User: The target is bacterial NADH-quinone oxidoreductase subunit E: MSAAGAPQASHPDWRESVALALVRASAARPGPLLPALHALQGHFGYVPAQAVQLLATELNLSRAEVHGVITFYDFFRTTPPGQRIVRICQAEACQAMGSAALSAHAKSRLGIDFHQTTANGAVTLEPVYCLGNCACAPAMLIDERLYGRLDAARFDALVSAEVGP

The starting design is a 69-residue minibinder: SSPYEEAIFQLLETGEMNEEASVILLKLLVGWAIEKGEKKLALMLLDDVKDYLSKEEYEKYKNEIEKIN

This is the structural model for those sequences.
Amino acid sequence: MSAAGAPQASHPDWRESVALALVRASAARPGPLLPALHALQGHFGYVPAQAVQLLATELNLSRAEVHGVITFYDFFRTTPPGQRIVRICQAEACQAMGSAALSAHAKSRLGIDFHQTTANGAVTLEPVYCLGNCACAPAMLIDERLYGRLDAARFDALVSAEVGP
Amino acid sequence: SSPYEEAIFQLLETGEMNEEASVILLKLLVGWAIEKGEKKLALMLLDDVKDYLSKEEYEKYKNEIEKIN
Repeated sequence: MSAAGAPQASHPDWRESVALALVRASAARPGPLLPALHALQGHFGYVPAQAVQLLATELNLSRAEVHGVITFYDFFRTTPPGQRIVRICQAEACQAMGSAALSAHAKSRLGIDFHQTTANGAVTLEPVYCLGNCACAPAMLIDERLYGRLDAARFDALVSAEVGP
Repeated sequence: SSPYEEAIFQLLETGEMNEEASVILLKLLVGWAIEKGEKKLALMLLDDVKDYLSKEEYEKYKNEIEKIN
């Protein structure tokens, strides 16, 4: 168990060299804008505003085209996520096992909706649709750690243990 | 397609990155930039990762980059 208050791995700050390399590496793929956006968010945690012009220039798209794709998909974040990302499975098997009640509890406990970050910056709450672990439903991830067979009490205990009070 | 590109996208398919995965990614990007002959970009990327490299690793990358025309 991590010590309470210990720093968590965070995404690196913007570095244009890294962003440029990621976008250029993506340009070899068909329909390269989505791969490039996924690469940027995977590394930086979000799609920084500085990336819009870079993507437009490197992929020969307008800024409006790039911005439109970023805003169309709710997966892409344009601000940094919280220190931890809690993902609650929305797959059909998890919904049959009560993930809707778990999601409602999580929103109430954290004071946010999906795609939002707590006021103190500790947690971003996200849905996820394919964990591949229906036997442990309902399930969630805290960052990369998978937890199953959740109820409200277990959610609260795990969030307190992983995020701190 | 480049083996570096394949490794980069395989690493990124898991979504969010921790610090260890970020270091692996930066090393792959240095290798990719060297392969593409992007000397200036490779030097900038090497500077971004240098604190995670042993002296031997750093000098190896530096020497490879210096061979780019």

How does it sit?

Model: All structures and binding effects here are computed, not measured. The binder's three helices lay mostly nonpolar side chains against target helices around Ala21, Leu22, Ala25 and Ala39, with salt bridges to target Arg15 and Arg24. Each design is compared with the best so far, the working design.

User: Binder Phe9 rests on target Ala25, Ser26 and Arg29. Binder Glu16 and Leu26 graze target Glu144 and Val18 respectively, and binder Asp48 bonds with target Arg15 and Ser17. Sort Phe9Tyr, Glu16Lys, Leu26Ala plus Asp48Glu: stronger, weaker or unchanged?

Model: Much weaker, by prediction, with no reliable placement. The added hydroxyl or the longer acid may disturb a close fit, but the edits can't be separated.

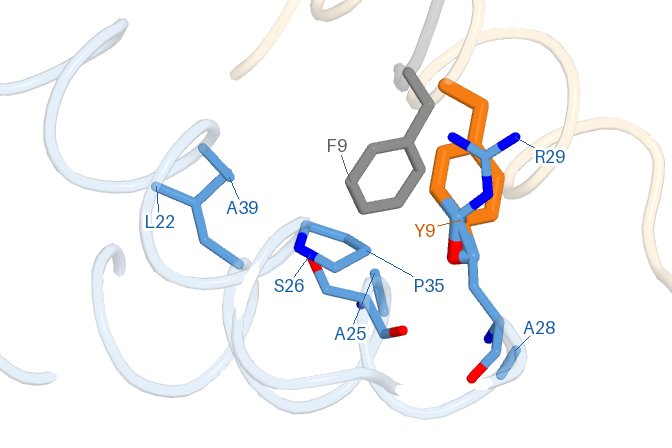
Phe9Tyr, old side chain gray and new orange, with target Ala25, Ser26 and Arg29 in blue. Only one of the repeated predictions is pictured each time, with dashes for its possible hydrogen bonds; the text follows the consensus of the predictions, so the two can differ.

User: Binder Glu5 only brushes target Ala25 and Ala28. If built, would Glu5Gln beat the working design?

Model: Probably not; it is predicted to fall far short, and its position becomes uncertain. The edit removes a charge, but such light contacts don't explain the loss.

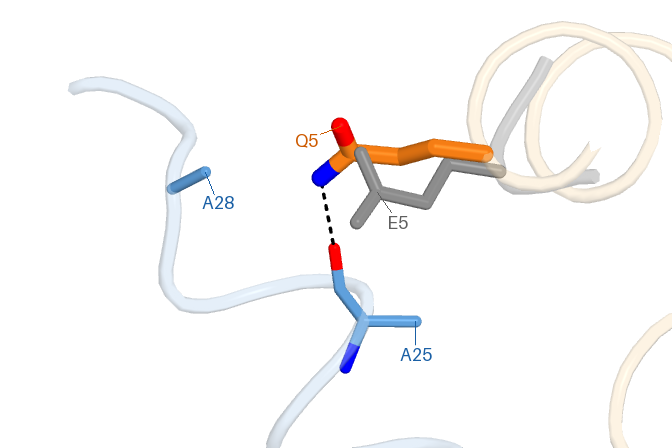
Glu5Gln beside target Ala25 and Ala28.

User: Binder Leu12 lies against target Ala39 and Gly42. Is binding preserved with Leu12Lys?

Model: No, predicted binding drops sharply, and no dependable complex emerges. That small nonpolar patch probably offers nothing to compensate a buried charge.

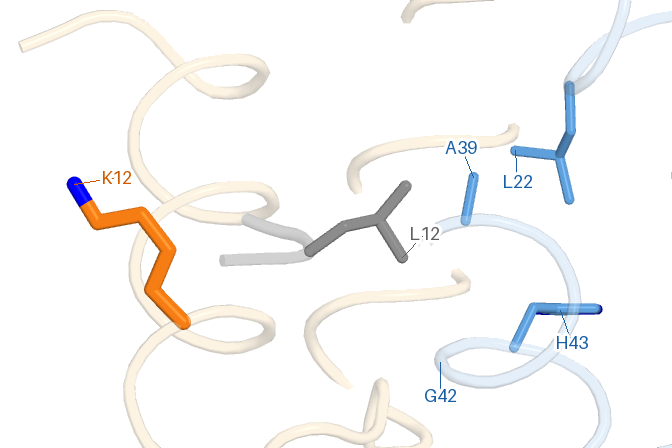
Leu12Lys overlaid near target Ala39 and Gly42.

User: Binder Ser22 skims target Pro12 and His43, binder Leu29 covers target Ala21 and Leu22, and binder Asp47 has no lasting partner. Is Phe9Tyr with Ser22Ala, Leu29Met and Asp47Glu better, worse or the same?

Model: Far worse in the prediction, with contacts unresolved. Tyrosine at binder position 9 is again a suspect, though it isn't tested alone.

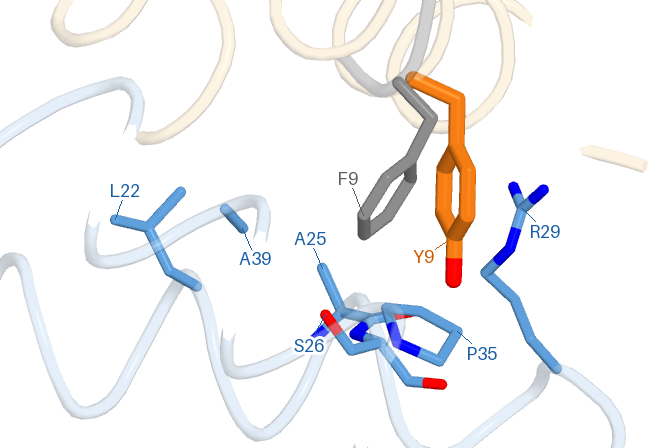
Phe9Tyr overlaid near target Ala25, Ser26 and Arg29.

User: Binder Glu38 forms the salt bridge to target Arg24. True or false: Leu12Asn, Ser22His, Leu29Ile and Glu38Gln together boost affinity.

Model: False; computed affinity falls steeply, leaving no clear docking. Plausibly, asparagine suits the nonpolar patch poorly and neutral glutamine gives up the charge pairing.

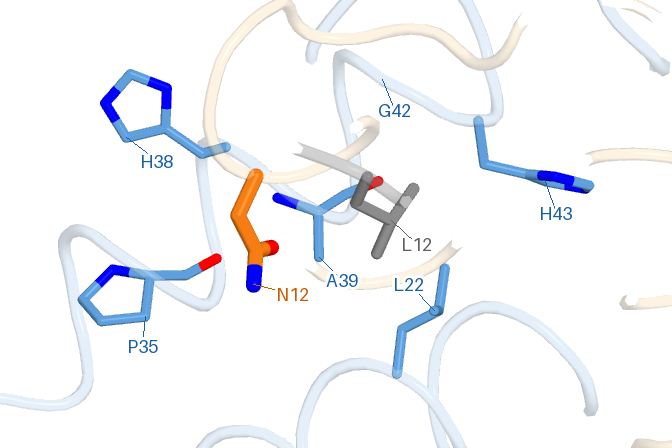
Leu12Asn overlaid near target Ala39 and Gly42.

User: Binder Leu25 meets target Leu22 and His43, while binder Trp32 spans target Ala21, Arg24 and Ala25. Is a design with Leu12Gln, Leu25Asp, Trp32Gln and Glu38Asp stronger, weaker or unchanged?

Model: Predicted to be much weaker, without a settled arrangement. Turning three hydrophobic side chains polar likely removes much of the reward for burying this face.

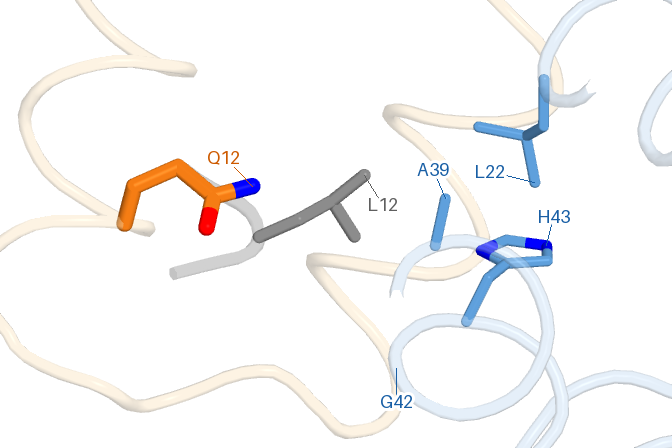
Leu12Gln overlaid near target Leu22, Ala39 and Gly42.

User: Binder Met17 grazes target His11, Gly42 and His43. Binder Leu41 and Leu45 share target Ser17 and Ala21, also reaching target Leu20 and Val18 respectively. Would Phe9Leu, Met17Glu, Leu41Ala and Leu45Glu beat the working design?

Model: Probably not; expected binding is far poorer and the geometry unclear. Smaller side chains may leave gaps, while Leu45Glu brings charge to a largely nonpolar surface.

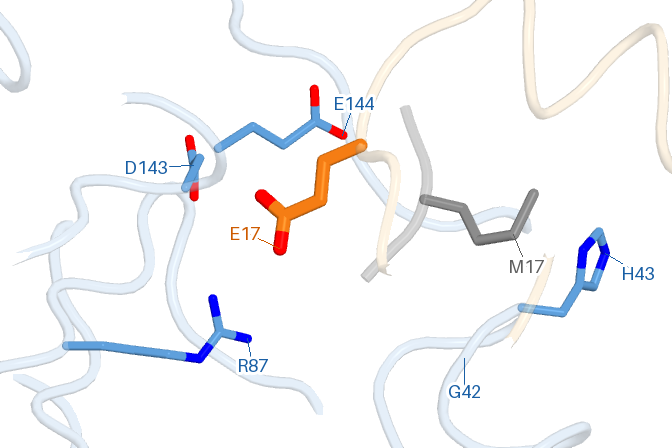
Met17Glu overlaid near target Gly42 and His43.

User: Does Leu41Phe alone, on the binder's third helix against target Ser17, Leu20 and Ala21, preserve binding?

Model: No, modelled binding is greatly reduced, with no trustworthy fit. The rigid ring is probably too bulky this close to the target helix.

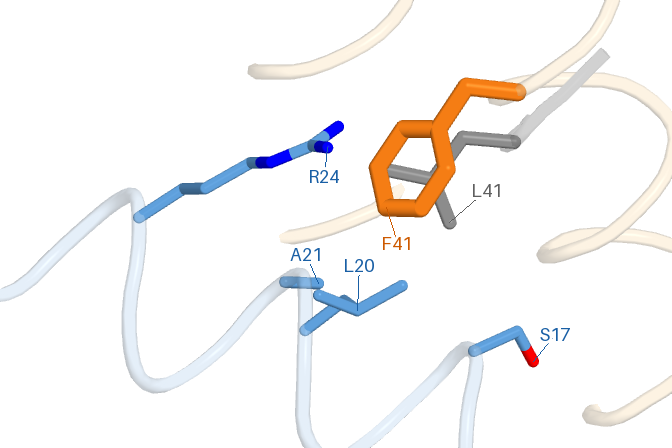
Leu41Phe beside target Ser17, Leu20 and Ala21.

User: What about Leu12Met, Glu16Thr, Leu26Met and Leu29Lys, which includes the leucine over target Ala21 and Leu22: better, worse or the same?

Model: Much worse, as computed, and its contacts can't be assigned. Lysine facing those nonpolar residues is a plausible cause, though not an isolated one.

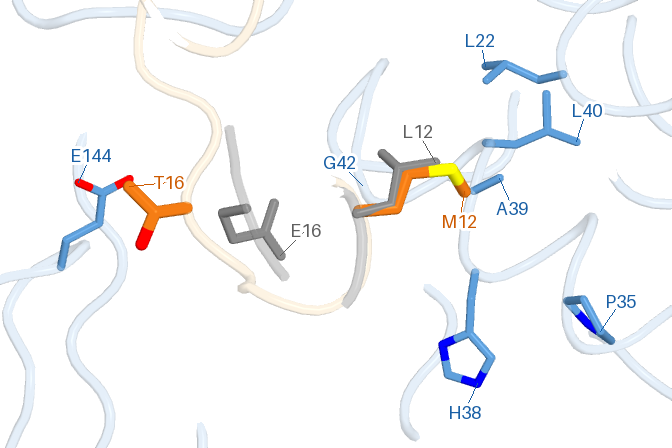
Leu12Met and Glu16Thr overlaid with target Ala39, Gly42 and Glu144.

User: True or false: Glu5Asp, Phe9His, Leu12Asp and Glu16Asn, changing the first helix's contacts around target Ala25 and Ala39 and the following loop, raise affinity.

Model: False; predicted affinity plunges, and no binding mode is convincing. The helix likely misses its hydrophobic anchors at positions 9 and 12.

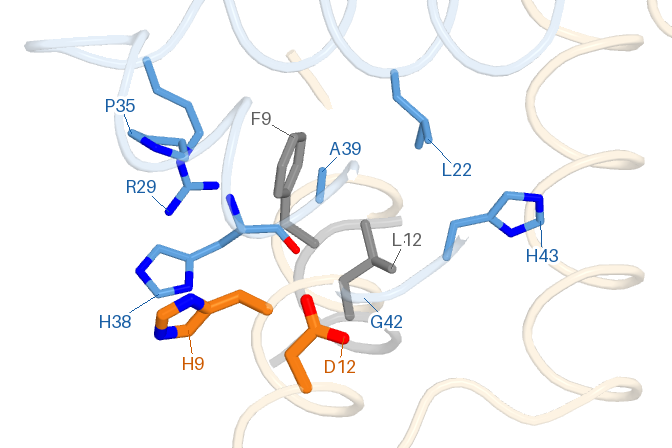
Phe9His and Leu12Asp overlaid near target Arg29, Ala39 and Gly42.

User: Sort Phe9Ile alone, replacing the ring on target Ala25, Ser26 and Arg29: stronger, weaker or unchanged?

Model: Weaker, the prediction says, with placement in doubt. Isoleucine is still hydrophobic, so phenylalanine's reach and flat shape probably matter too.

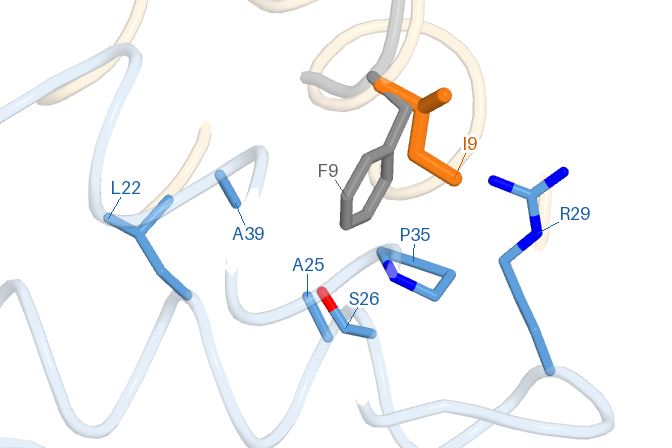
Phe9Ile beside target Ala25, Ser26 and Arg29.

User: Would Phe9Trp at that same spot, with Met17Gln, Glu38Thr and Leu45Met, outdo the working design?

Model: Probably not; it is predicted to trail badly, with no well-defined interface. Tryptophan may be oversized, and threonine cannot form a salt bridge with target Arg24.

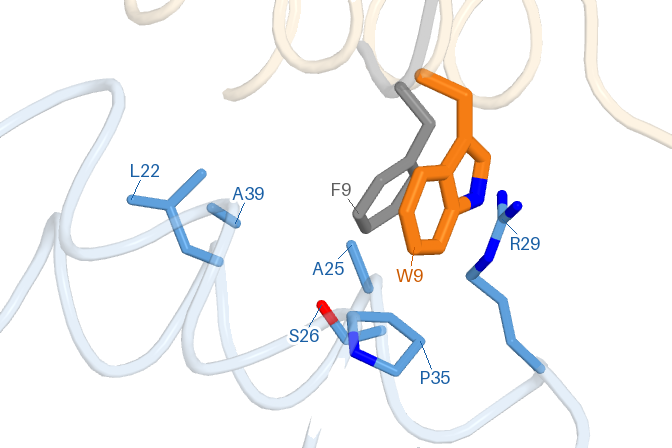
Phe9Trp overlaid near target Ala25, Ser26 and Arg29.

User: Binder Glu16, in the loop after the first helix, lightly touches target Glu144. Is binding preserved with Glu16Pro?

Model: Preserved and improved, by prediction, so Glu16Pro enters the working design. The proline makes no persistent target contact here, so contacts don't explain the gain. It may stiffen the loop while removing repulsion between two acids.

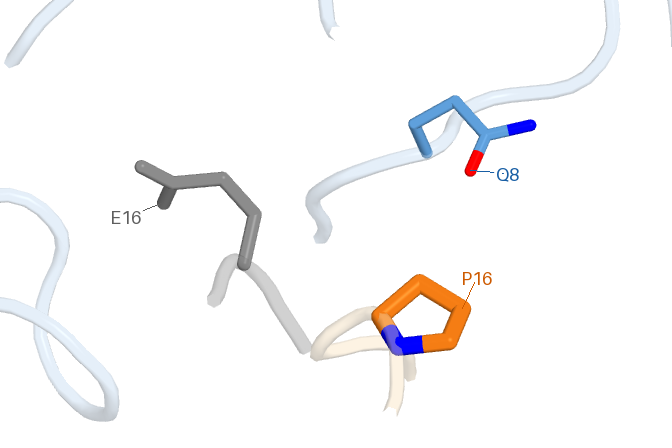
Glu16Pro near target Gln8, with the old binder overlaid.

User: Binder Leu45 sits on target Ser17, Val18 and Ala21. Is Leu45Phe better than the new working design, worse or the same?

Model: Far worse in predicted binding, with no credible docking. As at binder position 41, there seems to be too little room for a ring.

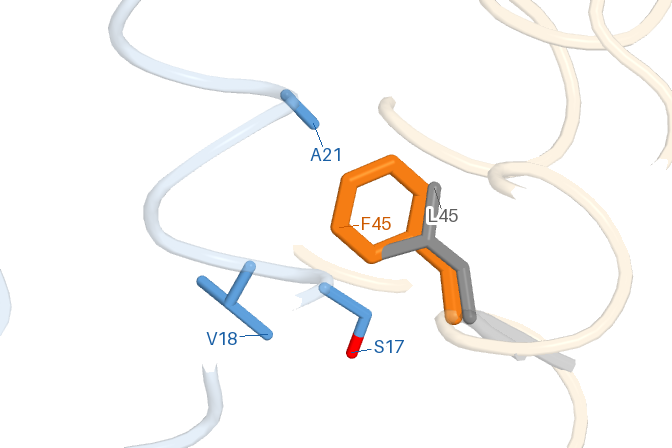
Leu45Phe overlaid near target Ser17, Val18 and Ala21.

User: Binder Leu11 has no regular target partner, binder Ser22 skims target Ser10, Pro12 and His43, and binder Leu26 grazes target Val18. True or false: Leu11Ile, Ser22His, Leu26Ile and Leu45Val boost affinity.

Model: True, predicted affinity rises, and all four carry forward. Binder His22 nestles against target Pro12 and His43, hydrogen-bonding to the latter's side chain and to the backbone of target Ser10 and His43. Binder Ile26 also meets target His43, binder Val45 keeps target Ser17 and Val18, and binder Ile11 stays off the interface.

Binder Met44 gains a backbone hydrogen bond with target Ser17. Meanwhile binder Trp32 and Val45 lose target Ala21, binder Leu41 loses target Ser17, and binder Asp48 loses its bridge to target Arg15. The network around target His43 may outweigh these losses, but no single edit earns the credit, and Ser22His also appears in an earlier losing design.

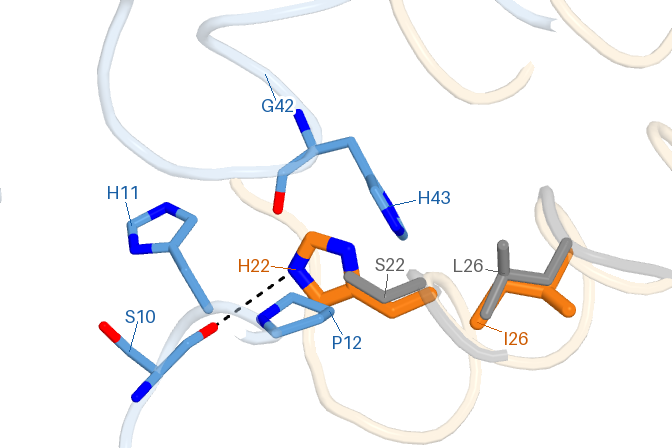
Ser22His and Leu26Ile near target Ser10, Pro12 and His43, with the old binder overlaid.

User: Binder Trp32 now covers target Arg24 and Ala25. Is Trp32Val stronger, weaker or unchanged?

Model: Much weaker, as modelled, with its position unresolved. Valine is probably too short to replace a broad ring lying along the arginine.

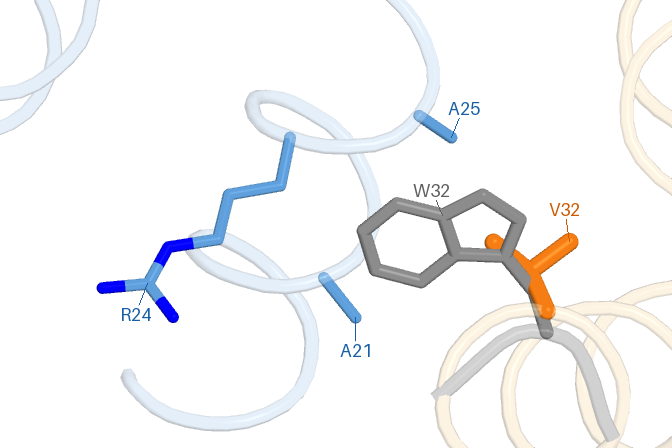
Trp32Val beside target Ala21, Arg24 and Ala25.

User: Binder Leu12 still lies on target Ala39 and Gly42, while binder Pro3, Glu19 and Val30 lack consistent target contacts. Would Pro3Lys, Leu12Phe, Glu19Arg and Val30Ile beat the working design?

Model: Most likely, yes; predicted binding improves, and all four are kept. Binder Phe12 holds both old contacts and reaches target Leu22. Binder Arg19 just brushes target Gln8, and binder Lys3 and Ile30 remain unengaged. Binder Asp51 gains a salt bridge to target Arg15, while binder Glu13 loses one to target Arg29. The ring plausibly fills the nonpolar patch more fully, though its effect isn't isolated.

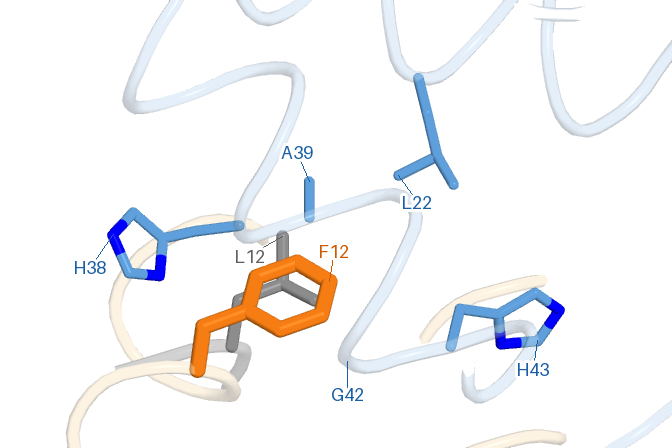
Leu12Phe beside target Leu22, Ala39 and Gly42.

User: Which design is best overall?

Model: The current working design, predicted to bind far better than the start: SSKYEEAIFQIFETGPMNREAHVILIKLLIGWAIEKGEKKLALMVLDDVKDYLSKEEYEKYKNEIEKIN

It carries Pro3Lys, Leu11Ile, Leu12Phe, Glu16Pro, Glu19Arg, Ser22His, Leu26Ile, Val30Ile and Leu45Val. In its confidently modelled interface, binder Pro16 now rests against target Arg87, Leu141, Asp143 and Glu144.

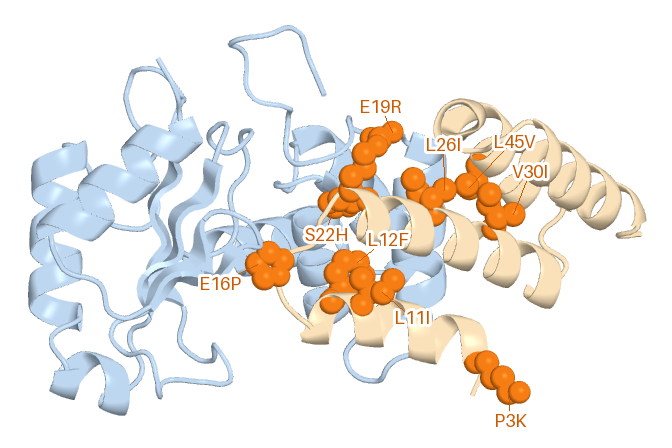
The final complex, target pale blue and binder pale orange, with side chains changed from the start as orange spheres.

User: What does this target want from a binder?

Model: The predictions favor a closely fitted hydrophobic face. On the binder, that means aromatic Phe9, Phe12 and Trp32 over the target's small helical residues, with aliphatic side chains at 25, 26, 29, 41 and 45. Around that face, they favor proline at binder position 16, a hydrogen-bonding histidine at 22, and acids at 38 and 51 facing target Arg24 and Arg15.

They disfavor lysine at binder position 12, phenylalanine at 41 or 45, smaller branched replacements at 9 or 32, and glutamine at 5. Less certainly, because those edits come in groups, they also argue against polar or charged residues elsewhere in the hydrophobic face.